# Reshaping a nanobody against IgLON5

The starting design is a 119-residue nanobody set against one face of an Ig-like C2-type domain of human IgLON family member 5 (IgLON5).

Target sequence: PARIVNISSPVTVNEGGNVNLLCLAVGRPEPTVTWRQLRDGFTSEGEILEISDIQRGQAGEYECVTHNGVNSAPDSRRVLVTVNYP

Starting nanobody: QVQLAETGGGLVQPGGARTLSCAASESLLNVIFMGWYRQAPGKPRELVAEIYSDGNIRYGDSLKGRFTISRDNAANTVNLQMNNLAPEDTALYYCNAMYFEGGRHKNYWGQGTQVTVSS

Folding the sequences together gives this model.
Amino acid sequence: PARIVNISSPVTVNEGGNVNLLCLAVGRPEPTVTWRQLRDGFTSEGEILEISDIQRGQAGEYECVTHNGVNSAPDSRRVLVTVNYP
Amino acid sequence: QVQLAETGGGLVQPGGARTLSCAASESLLNVIFMGWYRQAPGKPRELVAEIYSDGNIRYGDSLKGRFTISRDNAANTVNLQMNNLAPEDTALYYCNAMYFEGGRHKNYWGQGTQVTVSS
């Protein structure tokens, strides 16, 4: 089954900055990885989520969701993104 | 591929209750999570409630325990019971589901159903 083996640490960034979140999963068959912003349901497919010019509304928990079709439960982990602004 | 159809919206008085239902065109056995978001005019969309394949439930922060989500796998539906409604709950309520299909995560949204709470 799919299992997350490496994921970005929590991130603090100033508003207008850039954020990259990485989520690496292993399993056979090769897992599918999707990032989601938990607050508003935005999703992005792939191991890397890139956020340019991050705004305060994009702060919050992000979730990496992985699945490869083995068993019914995905593996998932959450990463907190904090956005500083004046 | 997957179609999500929301029903149950409408006009309701403050303090009232309403149940929203979302019917999926495909079995929920391949669903990763399914639930509800809402968007009030001029505000960003926000999570209301969602239920994961393992039964874990997440509720949005602003609901104060007034809403309950449930899933009916036989009917392919997810239902949202809303109690003690206030004008602040007026919004377009969207069904959202993520499926694992064909080796991919596929994220689906419904068209939304309007709930209007008028004083």

Numbering runs sequentially along each chain, without an antibody scheme. All structures and binding outcomes here are computed, not measured.

The nanobody's CDR3 lies across the target's strands, with His105 over target Thr32, Val33, Thr34, Val65 and Thr66, and Phe100 against target His67, Asn68 and Gly69. The target's Arg36 is met by the nanobody's Phe33, Tyr37, Glu50 and Tyr52, while the framework runs along the target loop from Leu38 to Asp40. Each candidate makes one swap in the current lead, the best design so far.

## His105Phe

Against the starting design, His105Phe is predicted to bind more strongly. The phenyl ring gives up histidine's hydrogen bond to target Thr34, but keeps the packing and extends it to His67. The nanobody's Met98 and Phe100 also settle against target Thr34 and Thr32, respectively. Nonpolar coverage seems to be worth more here than the hydrogen bond, and this candidate becomes the current lead.

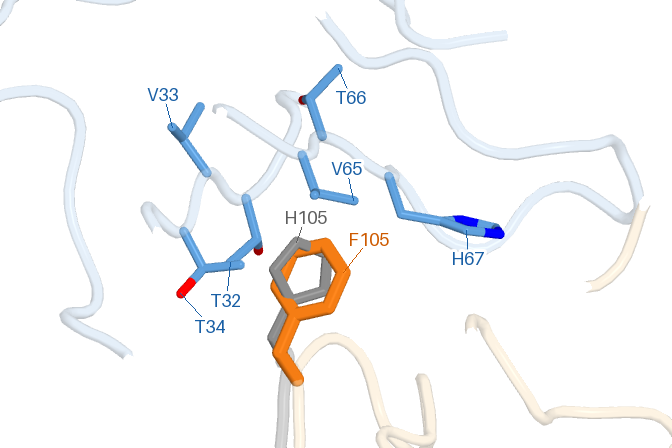
His105Phe, with the old side chain in gray, the new one in orange, and target Thr32, Val33, Thr34, Val65, Thr66 and His67 in blue. Throughout, dashed lines are the polar contacts of just the one model drawn; the discussion ignores those that don't recur across predictions.

## Gly103Arg

With Gly103Arg, the current lead is expected to be outperformed. This CDR3 position keeps its backbone hydrogen bond to target Thr32, and the arginine adds another to the backbone of Glu30. The benefit probably comes from having a side chain that reaches the neighboring target loop; no salt bridge appears. Arg103 is carried forward.

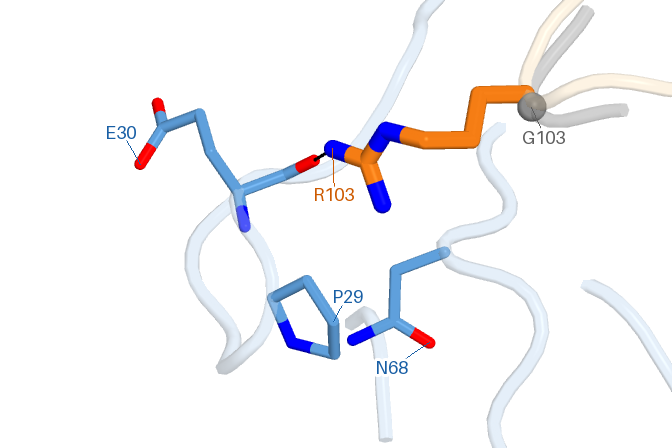
Gly103Arg beside target Pro29, Glu30 and Asn68.

## Met98Leu

Predicted binding after Met98Leu is essentially unchanged. Methionine, in CDR3, rests on target Thr34 and Thr43, whereas the shorter leucine only grazes Thr34. Meanwhile the nanobody's Asn107 picks up Thr43 and hydrogen bonds to the target's Gly41 backbone, which may offset the lost packing. The lead keeps Met98.

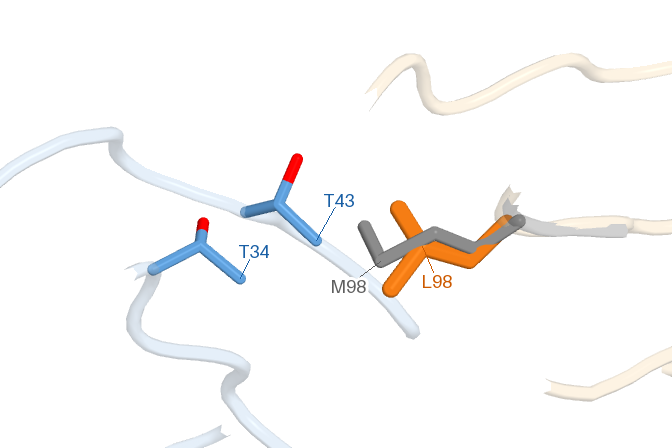
Met98Leu beside target Thr34 and Thr43.

## Phe105Ile

Computationally, the Phe105Ile candidate binds far less well than the current lead. Isoleucine still meets target Thr34, Val65, Thr66 and His67 but misses Thr32 and Val33. Nearby packing rearranges, and the nanobody's Phe100 loses target Thr32. Hydrophobicity alone is apparently not enough, since a compact, branched side chain cannot spread like a ring. Phe105 stays.

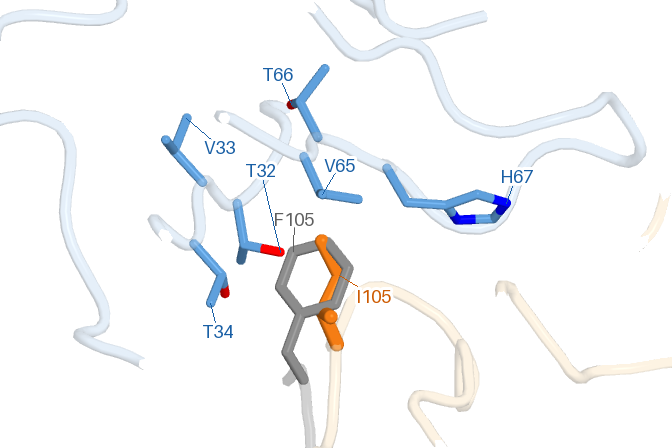
Phe105Ile over target Thr32, Val33, Thr34, Val65, Thr66 and His67.

## Arg103Tyr

The predicted outcome of Arg103Tyr is no real change in binding. Tyrosine trades the hydrogen bond to target Glu30 for packing on Pro29 and Asn68, while the backbone bond to Thr32 survives. A positive charge therefore looks dispensable, as either side chain finds something useful at this edge. The lead retains Arg103.

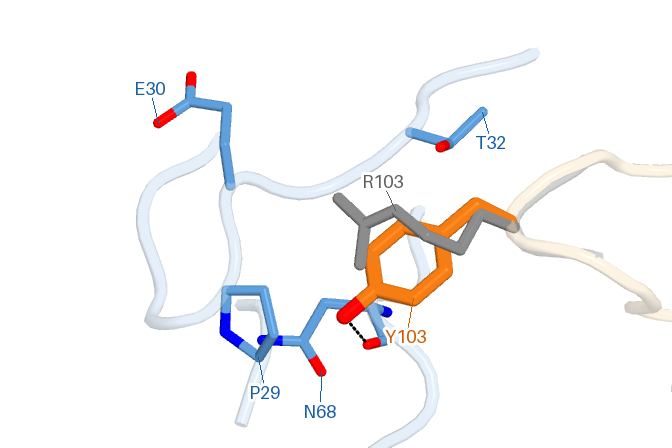
Arg103Tyr among target Pro29, Glu30, Thr32 and Asn68.

## Phe105Thr

Once Phe105Thr is introduced, the modelled interaction weakens sharply. Threonine hydrogen bonds to target Thr34 and Glu45, but of the ring's broad footprint only the packing on His67 remains. Polar contacts, which must compete with water, seem a poor exchange for that buried surface. The swap is dropped.

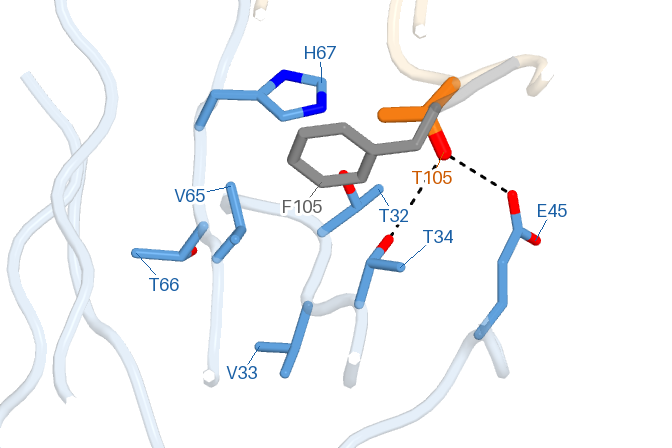
Phe105Thr with target Thr32, Val33, Thr34, Glu45, Val65, Thr66 and His67.

## Phe105Gln

Set against the current lead, Phe105Gln is predicted to be much weaker. Glutamine is long enough to hydrogen bond with target Thr32, Thr34 and the Val65 backbone, yet it packs only on Val65. The nanobody's Glu50 also ends up near the like-charged target Glu63. Even a well-connected amide apparently cannot replace the ring, and the lead stands.

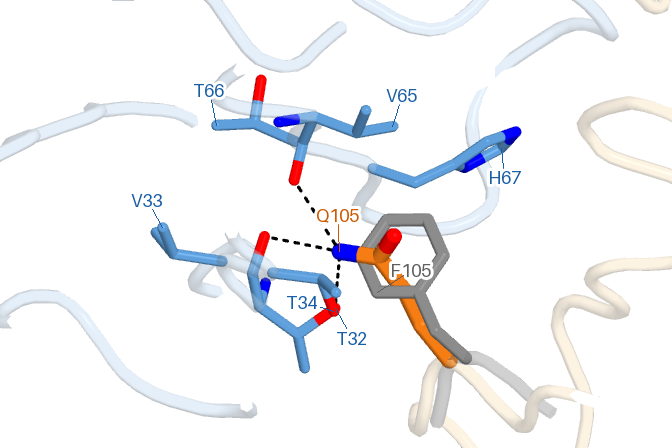
Phe105Gln over target Thr32, Val33, Thr34, Val65, Thr66 and His67.

## Phe33Gln

If Phe33Gln goes ahead, the current lead is expected to be the better binder by a wide margin. Phe33, in CDR1, lies against target Arg36, the sort of pairing in which an aromatic face can stabilize a positive charge. Glutamine merely brushes Arg36 and Val65, and the nanobody's Tyr37 loses its hydrogen bond to the target's Leu38 backbone. Phe33 is kept.

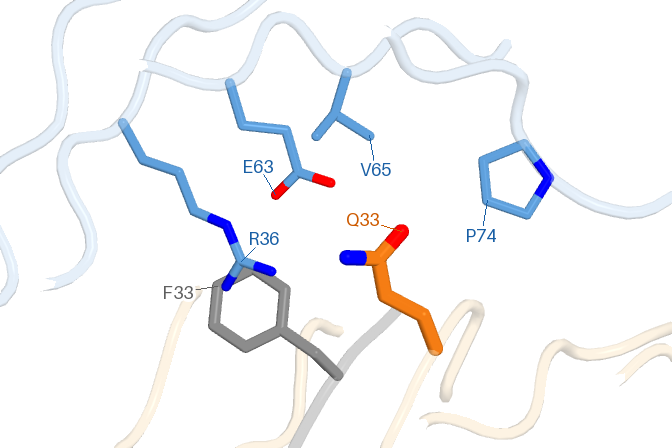
Phe33Gln near target Arg36, Glu63, Val65 and Pro74.

## Phe105Val

Predicted binding after Phe105Val is greatly reduced. The candidate has no reliably modelled position on the target, so its contacts cannot be read. A side chain smaller still than isoleucine would plausibly leave much of the patch uncovered. The lead is unchanged.

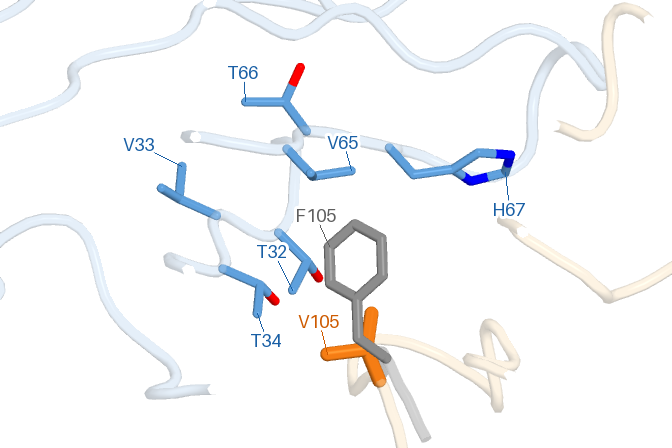
Phe105Val with target Thr32, Val33, Thr34, Val65, Thr66 and His67.

## Phe105Asn

In the calculations, Phe105Asn compares very unfavorably with the current lead. Asparagine hydrogen bonds to target Thr32 and Thr34 but supplies none of the ring's packing. Its neighbors let go too: Arg103 loses target Glu30 and Thr32, and Arg104 loses its salt bridge to target Glu45. This suggests that the ring helps seat the surrounding stretch of CDR3, and it stays.

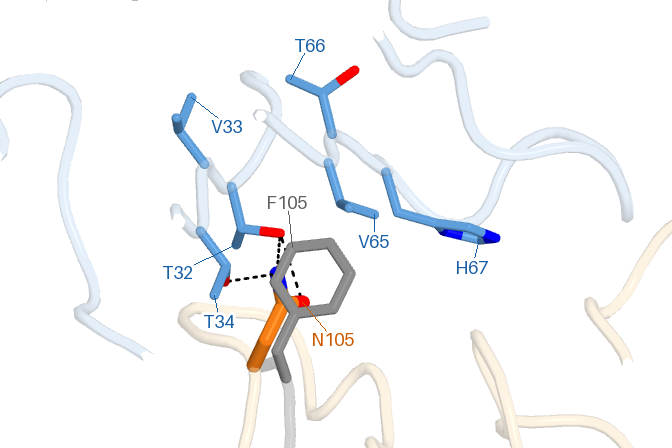
Phe105Asn over target Thr32, Val33, Thr34, Val65, Thr66 and His67.

## Ile32Phe

The computed outcome of Ile32Phe is a large loss of binding. In CDR1, isoleucine touches target Pro74, and phenylalanine adds Val65. But CDR3 contacts shift: Met98 leaves target Thr34 and Thr43, and Phe100 exchanges target Thr32 for Pro74. The extra bulk may disturb a fit that matters more than the added contact. The lead keeps Ile32.

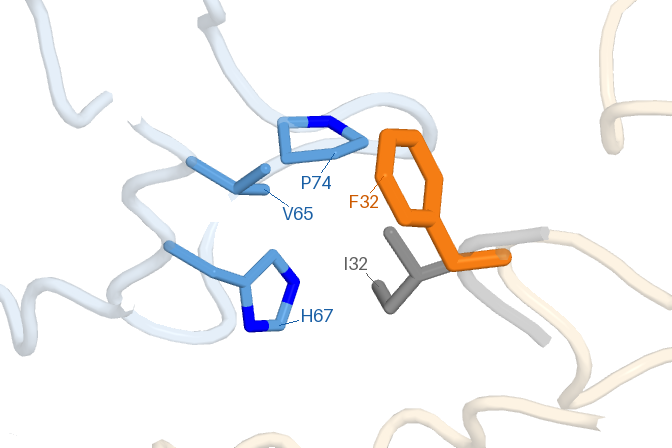
Ile32Phe beside target Val65, His67 and Pro74.

## Tyr52Trp

Once Tyr52Trp is introduced, the predicted interaction strengthens. In CDR2, tyrosine hydrogen bonds to target Arg36 and Glu63. Tryptophan forfeits those bonds but stays against Glu63 and spreads onto Val65, Pro74 and Ser76. Elsewhere, the nanobody's Ile32 gains target His67, while its Arg58 and Met98 lose target Leu38 and Thr34, respectively. The broader ring probably outweighs these losses, and this candidate becomes the lead.

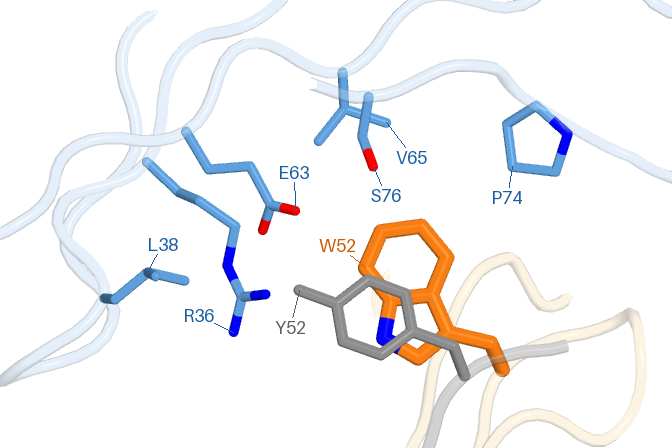
Tyr52Trp among target Arg36, Leu38, Glu63, Val65, Pro74 and Ser76.

## Asn107His

Asn107His and the current lead are predicted to be about equivalent. Both side chains rest on target Thr43 from this late CDR3 position, so the imidazole seems to offer nothing the amide lacks. Asn107 remains.

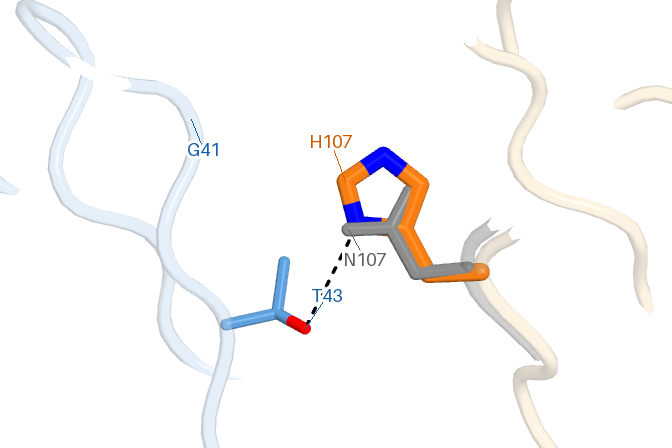
Asn107His beside target Gly41 and Thr43.

## Phe33Asn

Should Phe33Asn go ahead, the current lead is expected to bind far better. No dependable docked arrangement emerges, so the contacts offer no explanation. Together with the glutamine result, though, it suggests that an amide cannot stand in for the ring against target Arg36. The swap is set aside.

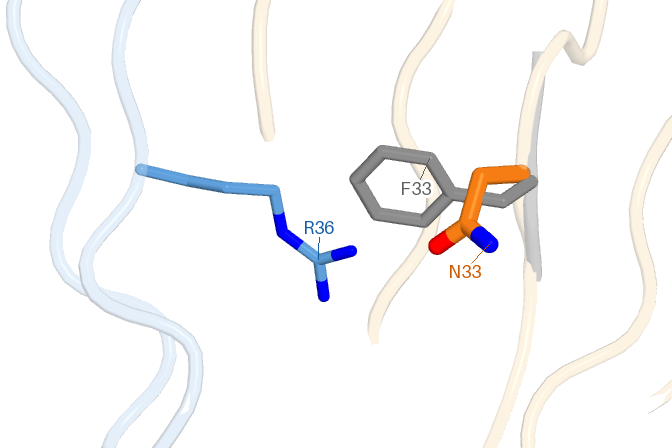
Phe33Asn laid onto the earlier design's pose, beside target Arg36.

## Phe105Met

Predicted binding after Phe105Met is reduced, though less severely than with the other replacements for this phenylalanine. Methionine covers target Thr32, Val33, Thr34, Val65 and Thr66 but misses His67, and the nanobody's Phe100 and Arg103 both lose hold of target Thr32. A long nonpolar chain seems to be a partial substitute for a flat, rigid ring. Phe105 is retained.

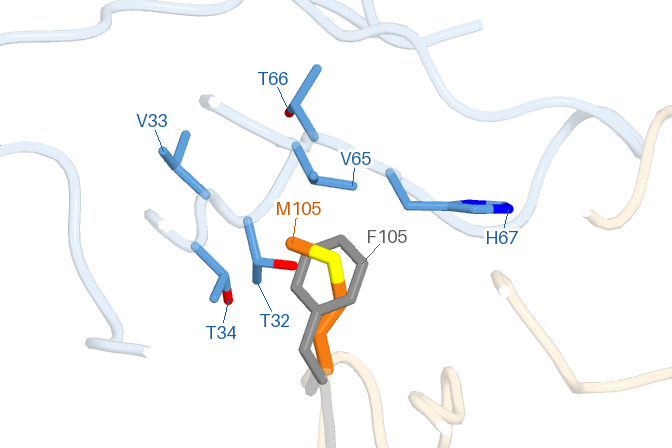
Phe105Met over target Thr32, Val33, Thr34, Val65, Thr66 and His67.

## Phe100Gly

Computationally, the Phe100Gly candidate falls far short of the current lead. The CDR3 ring that lay on target Thr32, His67, Asn68 and Gly69 is gone, leaving only a faint touch on His67. The nanobody's Arg103 and Arg104 find new contacts with target Asn68 and His67, apparently too little to compensate. Glycine may also loosen the loop. Phe100 stays.

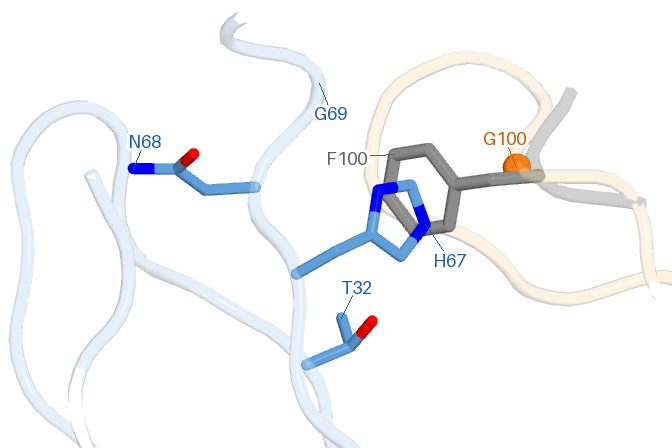
Phe100Gly with target Thr32, His67, Asn68 and Gly69.

## Met98Leu alongside Trp52

The predicted outcome of Met98Leu in this background is a gain in binding. Methionine now packs only on target Thr43, and leucine lightly touches Thr34 and Thr43. New hydrogen bonds link the nanobody's Tyr37 to the target's Gly41 backbone and its Asn107 to target Thr43. The same swap made no real difference alongside Tyr52; perhaps methionine, having already lost Thr34, now has less to give up. Leu98 is carried forward.

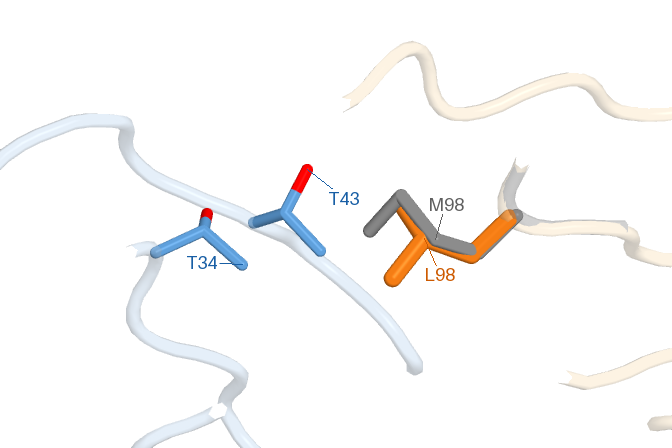
Met98Leu beside target Thr34 and Thr43.

## The resulting design

The best design overall combines Tyr52Trp, Met98Leu, Gly103Arg and His105Phe. It is predicted to bind far better than the start, and its interface is modelled with confidence.

Final nanobody: QVQLAETGGGLVQPGGARTLSCAASESLLNVIFMGWYRQAPGKPRELVAEIWSDGNIRYGDSLKGRFTISRDNAANTVNLQMNNLAPEDTALYYCNALYFEGRRFKNYWGQGTQVTVSS

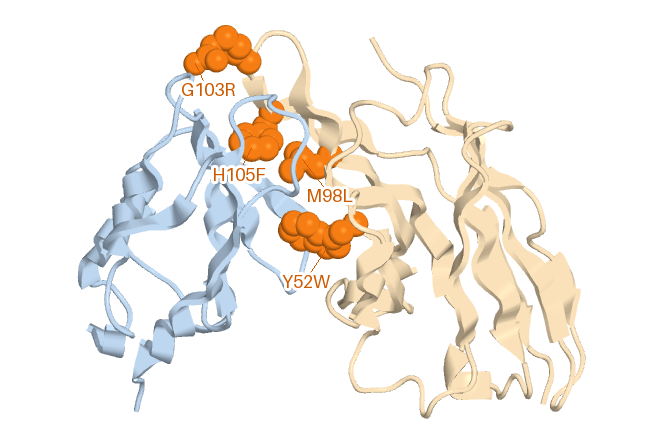
The whole final complex, with the target pale blue, the nanobody pale orange and the side chains that differ from the start as orange spheres.

## What this target wants from a binder

Above all, the predictions favor aromatic rings in particular places. Nanobody position 105 does best with phenylalanine spanning the target's Thr32–Thr34 and Val65–His67 strands. Phe100 covers target His67 through Gly69, Phe33 lies against target Arg36, and tryptophan at 52 reaches across to target Val65, Pro74 and Ser76.

The edges appear more forgiving. Position 103 accepts arginine or tyrosine, 107 accepts asparagine or histidine, and leucine at 98 is favored only once Trp52 is present. Salt bridges from the nanobody's Glu50 and Arg104 to target Arg36 and Glu45, and framework hydrogen bonds from Tyr37 and Arg45, round out the modelled interface, though no swap tests them directly.

The predictions argue against small, branched or amide side chains at 105, even when they add hydrogen bonds, and against amides at 33 or glycine at 100. Nor is a ring welcome everywhere: position 32 does much better with isoleucine than with phenylalanine.